Side-chain preferences of a minibinder against a GreA/GreB family elongation factor

The surface covered by the binder is largely helical, with a short stretch of strand at one edge and a mixture of charged and nonpolar side chains. It belongs to a GreA/GreB family elongation factor from Betaproteobacteria. The binder, a 70-residue minibinder, meets it with its first two helices and the loop between them.

Target sequence: MLQGAIQVTSFDMDRLFSMIEQLRKNGFPETDNLARLEDELARSEEVPSEQVGADVVTMNSRVLLRDEANGHEMSCTLVFPSDADASANRISVVAPLGTAILGYRVGDVIDWAMPGGVRQYRILKIDYQPEAAGDFHL

Starting binder sequence: QNRLTPEQKQILRIMYLALKNMIRREKYGTPKAEVLSFLIRIIYRILRNNIPVSDDFIEALFRAMIELAQ

Structure prediction before any mutation:
């Protein structure tokens, strides 16, 4: 969208494309955001899980974000839809925020489109990345 | 046939690369980008999972790619 291609691991790419296929088969109602996610994946730079940098937001990564307008920080974990839990800040990759952060790096500013306008968030750090922890099954 | 042949894999990889180059030059949200995204996803999944497909299916994908390359 705003800059060059995001990075996505081969393991995540396969699972995300499979997810898109299943959601469309089942009539998932967020088609505009899903189409955006598919577009980002289609343009992405695919990397082996063992070669992804520790500063890249991957599936199941826990990420600290900062609202650039007021400095408020929030932590969230980027998850597949079946693992989503807003009360535990487990944000589905098919939700607008999840789609916006996938594959971006620490230091990047992303746009989160909300009903009241676009909010800019900076990725401050990744507190847990499965690949960096050797958790290649997540 | 339970897997792709080496020749089928080579053709699909060439198509995949060509389609990636095409979509990276396309604006987001256009009808062309949507078709390109779909073809890229299909070919990626076929290659990654060694899904057996006919030569006729591969030819159909190839012709779709050629139409988009205009």
């Amino acid at each position: 969208m705003l800059q060059g291609a995001i990075q996505v691991t081969s393991f995540d790419m396969d699972r995300l494309f499979s997810m898109i296929e299943q959601l469309r088969k089942n009539g998932f109602p967020e088609t505009d955001n899903l189409a955006r996610l598919e577009d980002e994946l289609a343009r992405s730079e695919e990397v082996p899980s063992e070669q992804v940098g520790a500063d890249v937001v991957t599936m199941n990564s826990r990420v600290l974000l900062r609202d650039e307008a007021n400095g408020h920080e929030m932590s969230c974990t980027l998850v597949f839809p079946s693992d989503a839990d807003a009360s535990a800040n487990r944000i589905s990759v098919v939700a607008p925020l999840g789609t916006a952060i996938l594959g971006y790096r620490v230091g990047d500013v992303i746009d989160w489109a909300m009903p009241g306008g676009v909010r800019q968030y900076r990725i401050l750090k990744i507190d847990y990345q499965p690949e960096a922890a050797g958790d290649f099954h997540l | 046939q339970n897997r792709l042949t080496p020749e089928q894999k080579q053709i699909l990889r060439i198509m995949y690369l060509a389609l990636k180059n095409m979509i990276r030059r396309e604006k987001y949200g256009t009808p062309k980008a949507e078709v390109l995204s779909f073809l890229i996803r299909i070919i990626y999944r076929i290659l990654r999972n060694n899904i057996p497909v006919s030569d006729d299916f591969i030819e159909a994908l190839f012709r779709a790619m050629i139409e988009l390359a205009q």

All structures and binding outcomes here are computational estimates, and none has been measured. Each candidate is made from and compared with the parent sequence, meaning the best design so far.

The first candidate, E26W, alters a binder loop glutamate whose backbone hydrogen-bonds to target Arg43. Of the two, parent and variant, the better predicted binder is by far the parent. The variant cannot be placed reliably on the target. A backbone bond does not explain this sensitivity, although a bulky indole may disturb the loop.

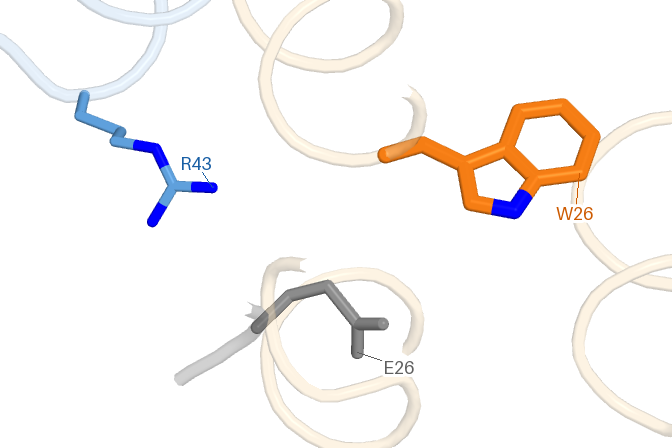
E26W overlaid on the parent pose near target Arg43, with the old side chain gray, the new one orange and target residues blue. The close-ups each come from a single predicted structure, whose polar contacts are dashed; a bond that most other predictions lack is treated as absent in the text.

R41E+Y44F changes the binder's second helix. Arg41 lies against target Phe17, Ile20 and Glu21 and forms salt bridges with Glu21 and Glu38. Binder Tyr44 covers target Met13, Asp14, Phe17 and Glu46, hydrogen-bonding to Glu46 and the Ser10 backbone. Assessed against the target, this variant shows a large predicted loss in affinity. No dependable pose emerges, and either the charge reversal or the missing hydroxyl could contribute.

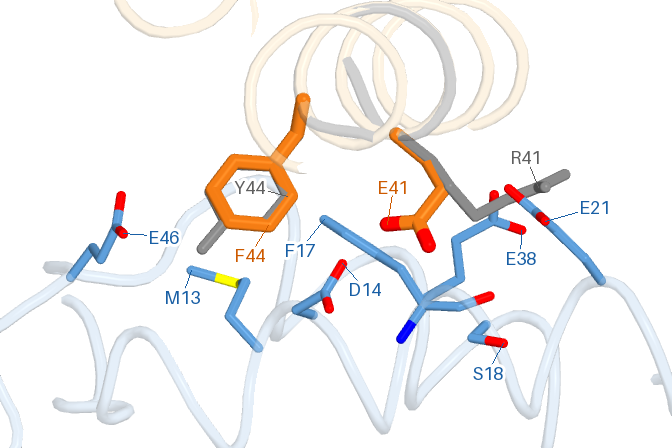
R41E+Y44F overlaid on the parent pose near target Phe17, Glu21, Glu38 and Glu46.

R41E+Y44T pairs the same reversal of the salt-bridging arginine with threonine in place of the tyrosine over target Met13 and Phe17. This variant is predicted to lose much of its affinity, and its placement is uncertain. The shared Glu41 is a suspect, but neither pair isolates it.

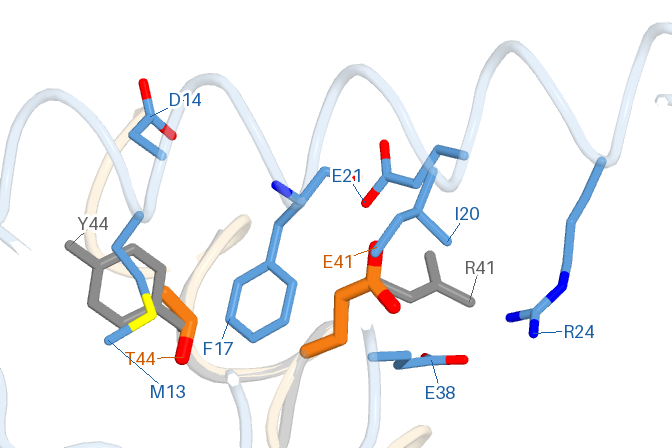
R41E+Y44T overlaid on the parent pose near target Met13, Phe17, Glu21 and Glu38.

Y28V shortens a binder loop tyrosine that rests on target Arg36, Asp39, Glu40 and Arg43 and hydrogen-bonds to Glu40. Per the model, the swap probably does not alter affinity, and it is not kept. Valine only grazes Asp39 and Arg43, and binder Arg24 stops packing against the latter. The tyrosine's broad contact apparently contributes little net benefit.

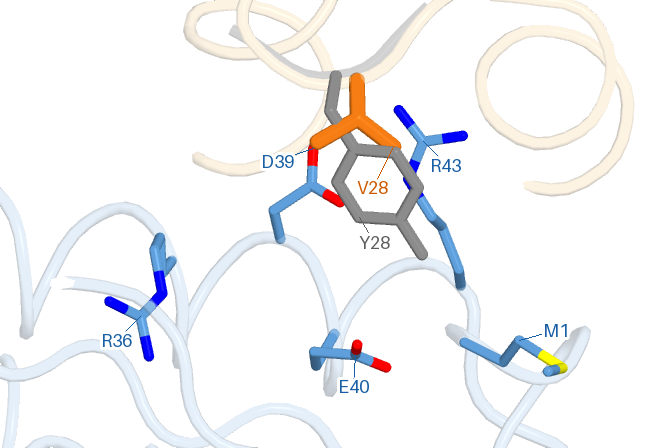
Y28V beside target Arg36, Asp39, Glu40 and Arg43.

In the binder's first helix, R24H replaces an arginine that leans on target Arg43 and hydrogen-bonds to the backbone of Arg43 and Ser44. The calculations indicate that the swap is roughly neutral toward complex formation, so the parent sequence stands. Histidine keeps the packing without the hydrogen bonds, while binder Ile23 loses contact with target Ala42. Those bonds seem dispensable here.

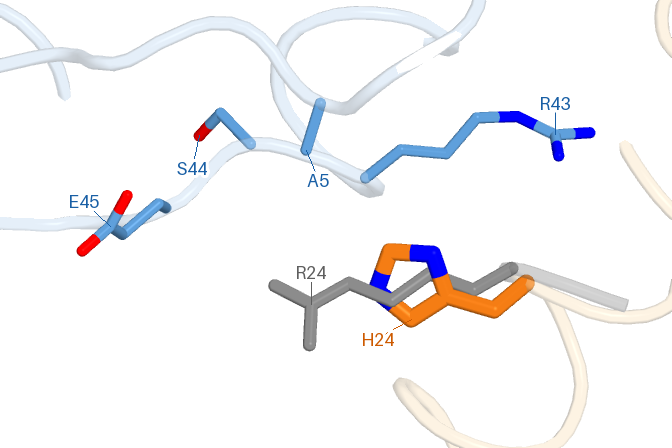
R24H beside target Arg43, Ser44 and Glu45.

I23Q changes the neighboring binder isoleucine, which sits against target Ala42 and Arg43 and makes a backbone hydrogen bond to Arg43. Between parent and variant, the prediction strongly prefers the parent. No clear binding arrangement is found for the variant. A polar amide plausibly suits the alanine methyl and the arginine's hydrocarbon stem less well than isoleucine does.

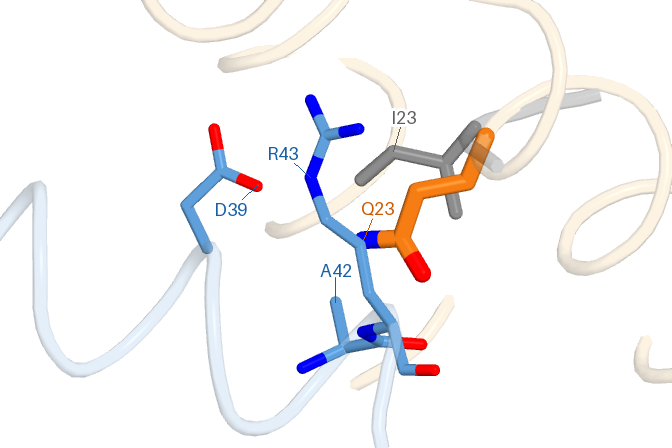
I23Q overlaid on the parent pose near target Asp39, Ala42 and Arg43.

I23Y+S37T+Y44V+R45K spans both contacting helices. Besides binder Ile23 and Tyr44, it changes Ser37, which touches target Glu38, and binder Arg45, which bridges to target Asp14 and Glu21 and lies along Phe17, Ser18 and Glu21. The computed result is a large loss in affinity, with no trustworthy pose. Crowding at position 23 or removal of the ring at 44 could be responsible, but the effects cannot be separated.

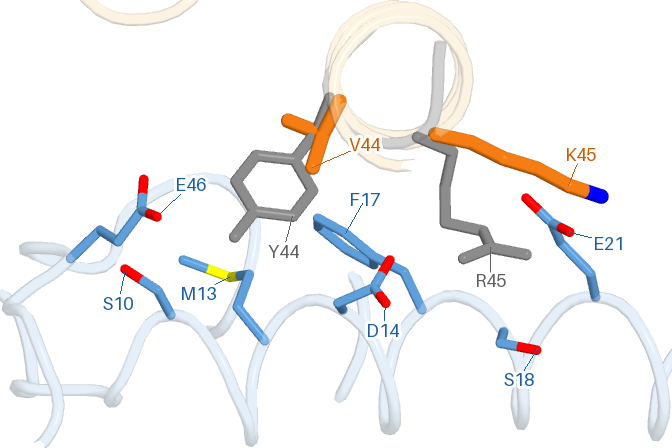
The Y44V and R45K swaps overlaid on the parent pose near target Met13, Asp14, Phe17 and Glu21.

R24V+R48V removes two binder arginines, the first bonded to the backbone of target Arg43 and Ser44, the second resting on target Ser10 and Asp14. The variant loses predicted affinity heavily and has no well-defined position on the target. The earlier tolerance of histidine at 24 casts suspicion on R48V, although valine, a poor helix former, could be harmful at either site.

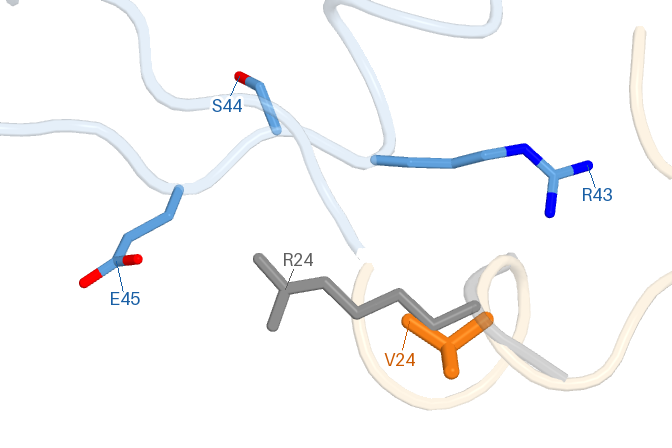
The R24V swap overlaid on the parent pose near target Arg43, Ser44 and Glu45.

R41E now appears alone, replacing the binder arginine that bridges target Glu21 and Glu38. According to the model, it probably lowers affinity sharply, and the complex cannot be modelled with confidence. A carboxylate between two target glutamates would likely turn attraction into repulsion. This swap could by itself account for both earlier pairs containing it, leaving Y44F and Y44T unjudged.

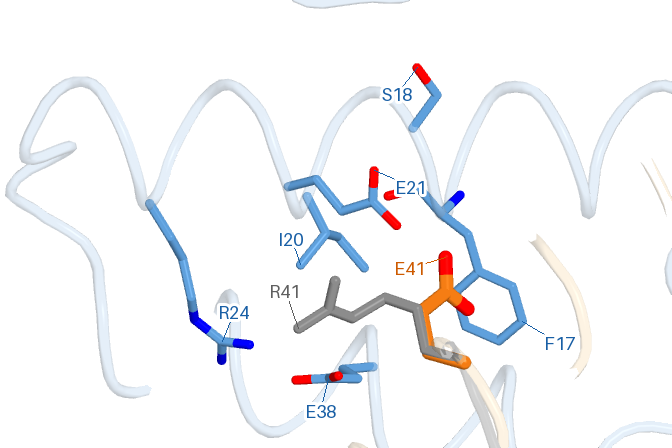
R41E overlaid on the parent pose near target Phe17, Glu21, Arg24 and Glu38.

F38R replaces a phenylalanine on the binder's second helix that only brushes target Glu38. The calculations indicate that it favors complex formation, and the candidate becomes the parent sequence. The new arginine forms a salt bridge with target Glu30. It also approaches the like charge of target Arg24, but the added ion pair appears to outweigh that cost.

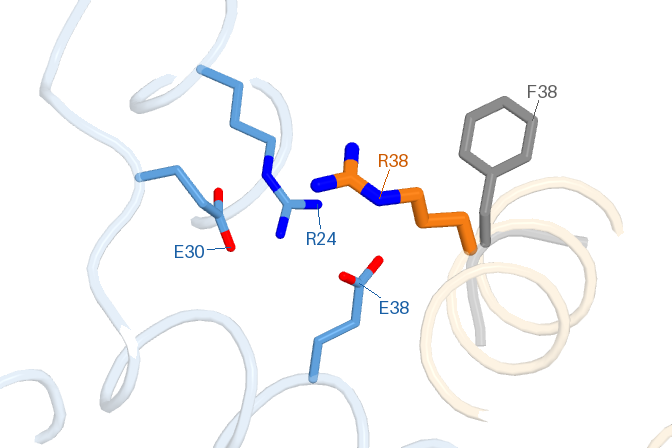
F38R beside target Arg24, Glu30 and Glu38.

Y28R+E34R changes the loop tyrosine bonded to target Glu40, together with binder Glu34, a second-helix residue with no persistent contact. Of the two sequences, the better predicted binder is the variant, and both swaps are carried forward. Binder Arg28 bridges to target Glu40 and lies against Arg43 despite their like charges, while binder Arg34 touches target Ala35. Added positive charge probably suits this acidic region, though neither swap can be credited alone.

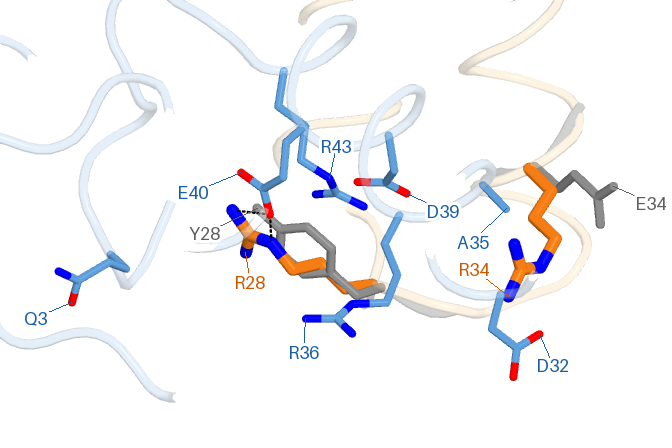
Y28R+E34R beside target Asp32, Ala35, Glu40 and Arg43.

F57A trims a phenylalanine in the binder's third helix that has no lasting contact with the target. Evaluated in the complex, the variant shows essentially no change in predicted affinity and is set aside. Alanine makes no steady contact either, suggesting that the interface does not depend on this ring.

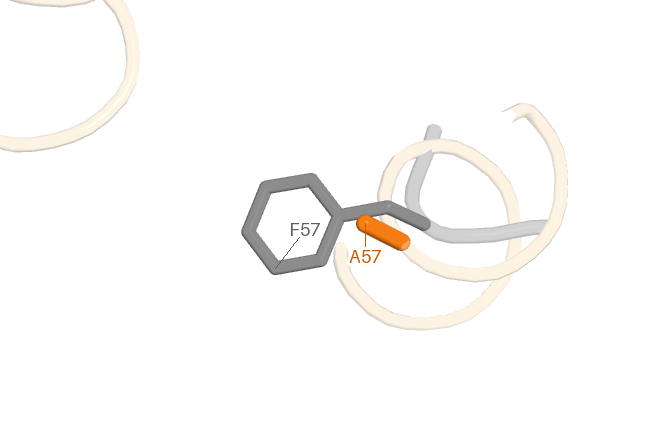
F57A, with no target residue near enough to be drawn.

R45P puts proline in the binder's second helix, where Arg45 bridges to target Asp14 and Glu21 and covers Phe17 and Ser18. The variant is expected to lose affinity and is dropped. Proline scarcely reaches Asp14, and binder Arg41 loses its salt bridge to target Glu21 while gaining packing against Glu38. Both lost contact and distortion of the helix are plausible causes.

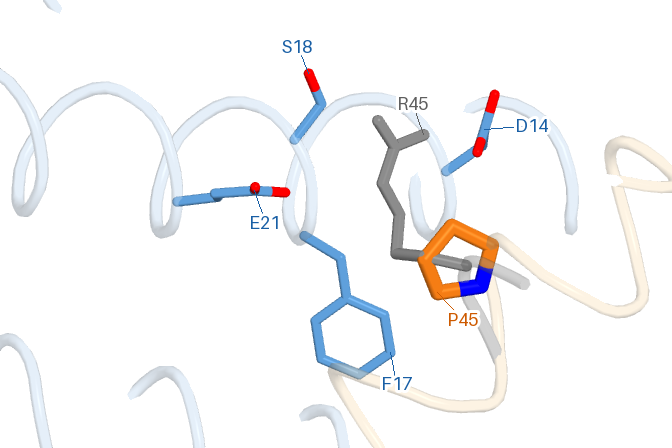
R45P beside target Asp14, Phe17, Ser18 and Glu21.

Y44H+I46A+N49F+L61M alters the tyrosine over target Met13 and Phe17, the asparagine hydrogen-bonded to target Asp14, and two binder residues without steady contacts, Ile46 in the second helix and Leu61 in the third. Per the model, the combination probably boosts affinity, and all four swaps enter the parent sequence. Binder His44 retains packing on target Met13 and Phe17 and the bond to Glu46, while binder Phe49 rests on target Asp14. Binder Arg48 gains a salt bridge to that aspartate, as Arg45 loses both its bridges and Arg41 stops packing on target Glu21. Histidine seems to preserve the tyrosine's main role, but the gain cannot be assigned to one swap.

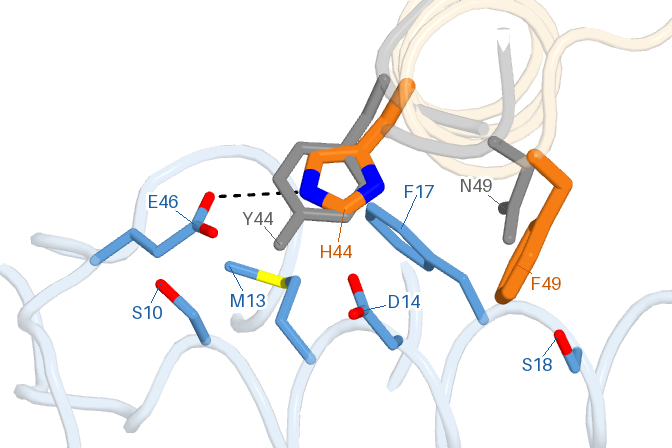
The Y44H and N49F swaps beside target Met13, Asp14, Phe17 and Glu46.

R45L replaces a binder arginine that now lies along target Phe17, Ser18 and Glu21 and hydrogen-bonds to Ser18. The calculations find it about neutral toward complex formation, and arginine stays. Leucine covers the same residues, while binder His44 shifts its hydrogen bond from target Glu46 to Asp14. In this background, packing at 45 seems to matter more than charge.

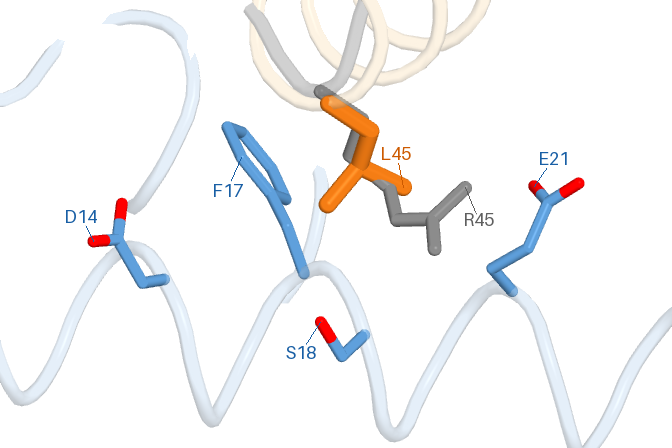
R45L beside target Asp14, Phe17, Ser18 and Glu21.

K20R+R41G changes first-helix Lys20, which touches target Ala42 and bonds to the backbone of Ala42 and Ser44, along with the binder arginine between target Glu21 and Glu38. Of parent and variant, the parent is predicted to bind better. Binder Arg20 keeps the hydrogen bonds but not the packing, and Gly41 has only a glancing contact with target Phe17. Losing the salt bridges at 41 is the likelier cause, although the swaps are not separated.

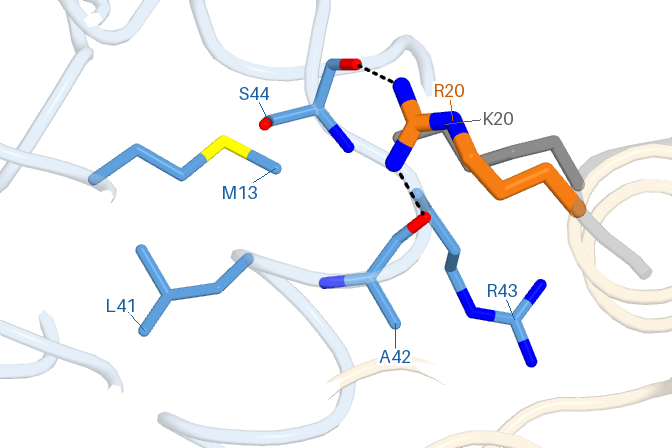
The K20R swap beside target Ala42, Arg43 and Ser44.

E26D+R45T shortens both the loop glutamate whose backbone bonds to target Arg43 and the arginine over target Phe17, Ser18 and Glu21. Against the target, the computed outcome is a large loss in affinity. Binder Asp26 keeps the backbone bond and Lys27 adds another, but Thr45 hardly reaches target Phe17 and Glu21. Poor packing by a short, branched residue may explain the loss, though position 26 has also proved sensitive.

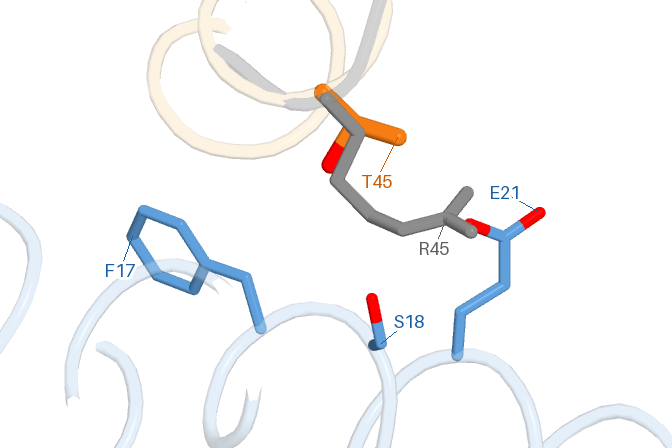
The R45T swap beside target Phe17, Ser18 and Glu21.

R45M exchanges that same arginine, with its packing and its bond to target Ser18, for methionine. The variant loses modelled affinity and is not adopted. Methionine touches target Phe17 and Ser18 but misses Glu21. Binder His44 switches partners just as it does with leucine, so the absent Glu21 contact is the more plausible difference.

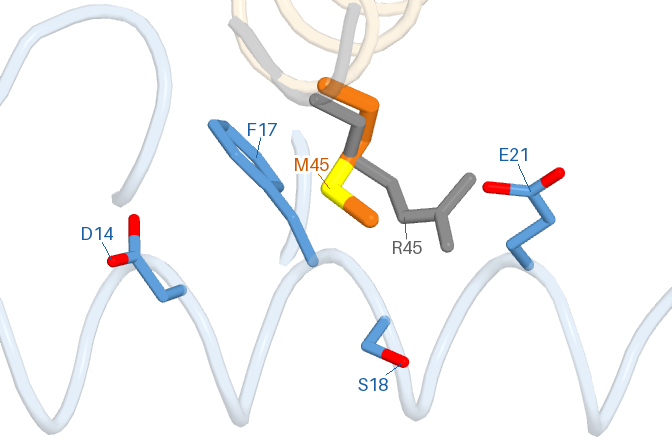
R45M beside target Asp14, Phe17, Ser18 and Glu21.

The best design overall carries Y28R+E34R+F38R+Y44H+I46A+N49F+L61M. It is predicted to bind far better than the starting design, and its interface is modelled with confidence.

Final binder sequence: QNRLTPEQKQILRIMYLALKNMIRREKRGTPKARVLSRLIRIIHRALRFNIPVSDDFIEAMFRAMIELAQ

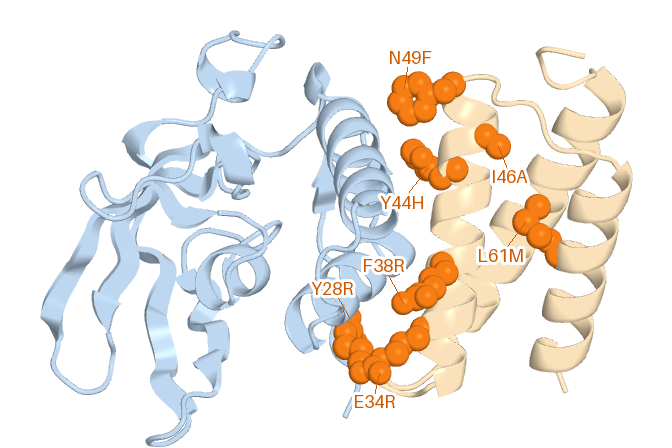
The final complex, with the target pale blue, the binder pale orange and side chains that differ from the start shown as orange spheres.

The predictions favor a binder that offers positive charges to this target's carboxylates while covering its nonpolar patches. Binder Arg41 is central, pairing with target Glu21 and Glu38 and lying against Phe17 and Ile20. Around it in the final model, binder Arg28 pairs with target Glu40, Arg34 with target Asp32, Arg38 with target Glu30, and Arg48 with target Asp14 and Glu46. Of the added arginines, only Arg38 is shown to help on its own.

For packing, the predictions favor isoleucine at binder position 23 against target Ala42 and Arg43, beside the backbone bonds made by binder Lys20. Position 44 suits a hydrogen-bonding ring, histidine or tyrosine, over target Met13 and Phe17, and position 45 suits a side chain that spans target Phe17, Ser18 and Glu21, as arginine and leucine do. The binder tolerates histidine at 24, valine at 28 and alanine at 57. The predictions disfavor glutamate at 41, glutamine at 23, tryptophan at 26, and proline or methionine at 45. Combined swaps also suggest, less certainly, avoiding short side chains at 41, 45 and 48, where the second helix reaches for the target's acidic residues.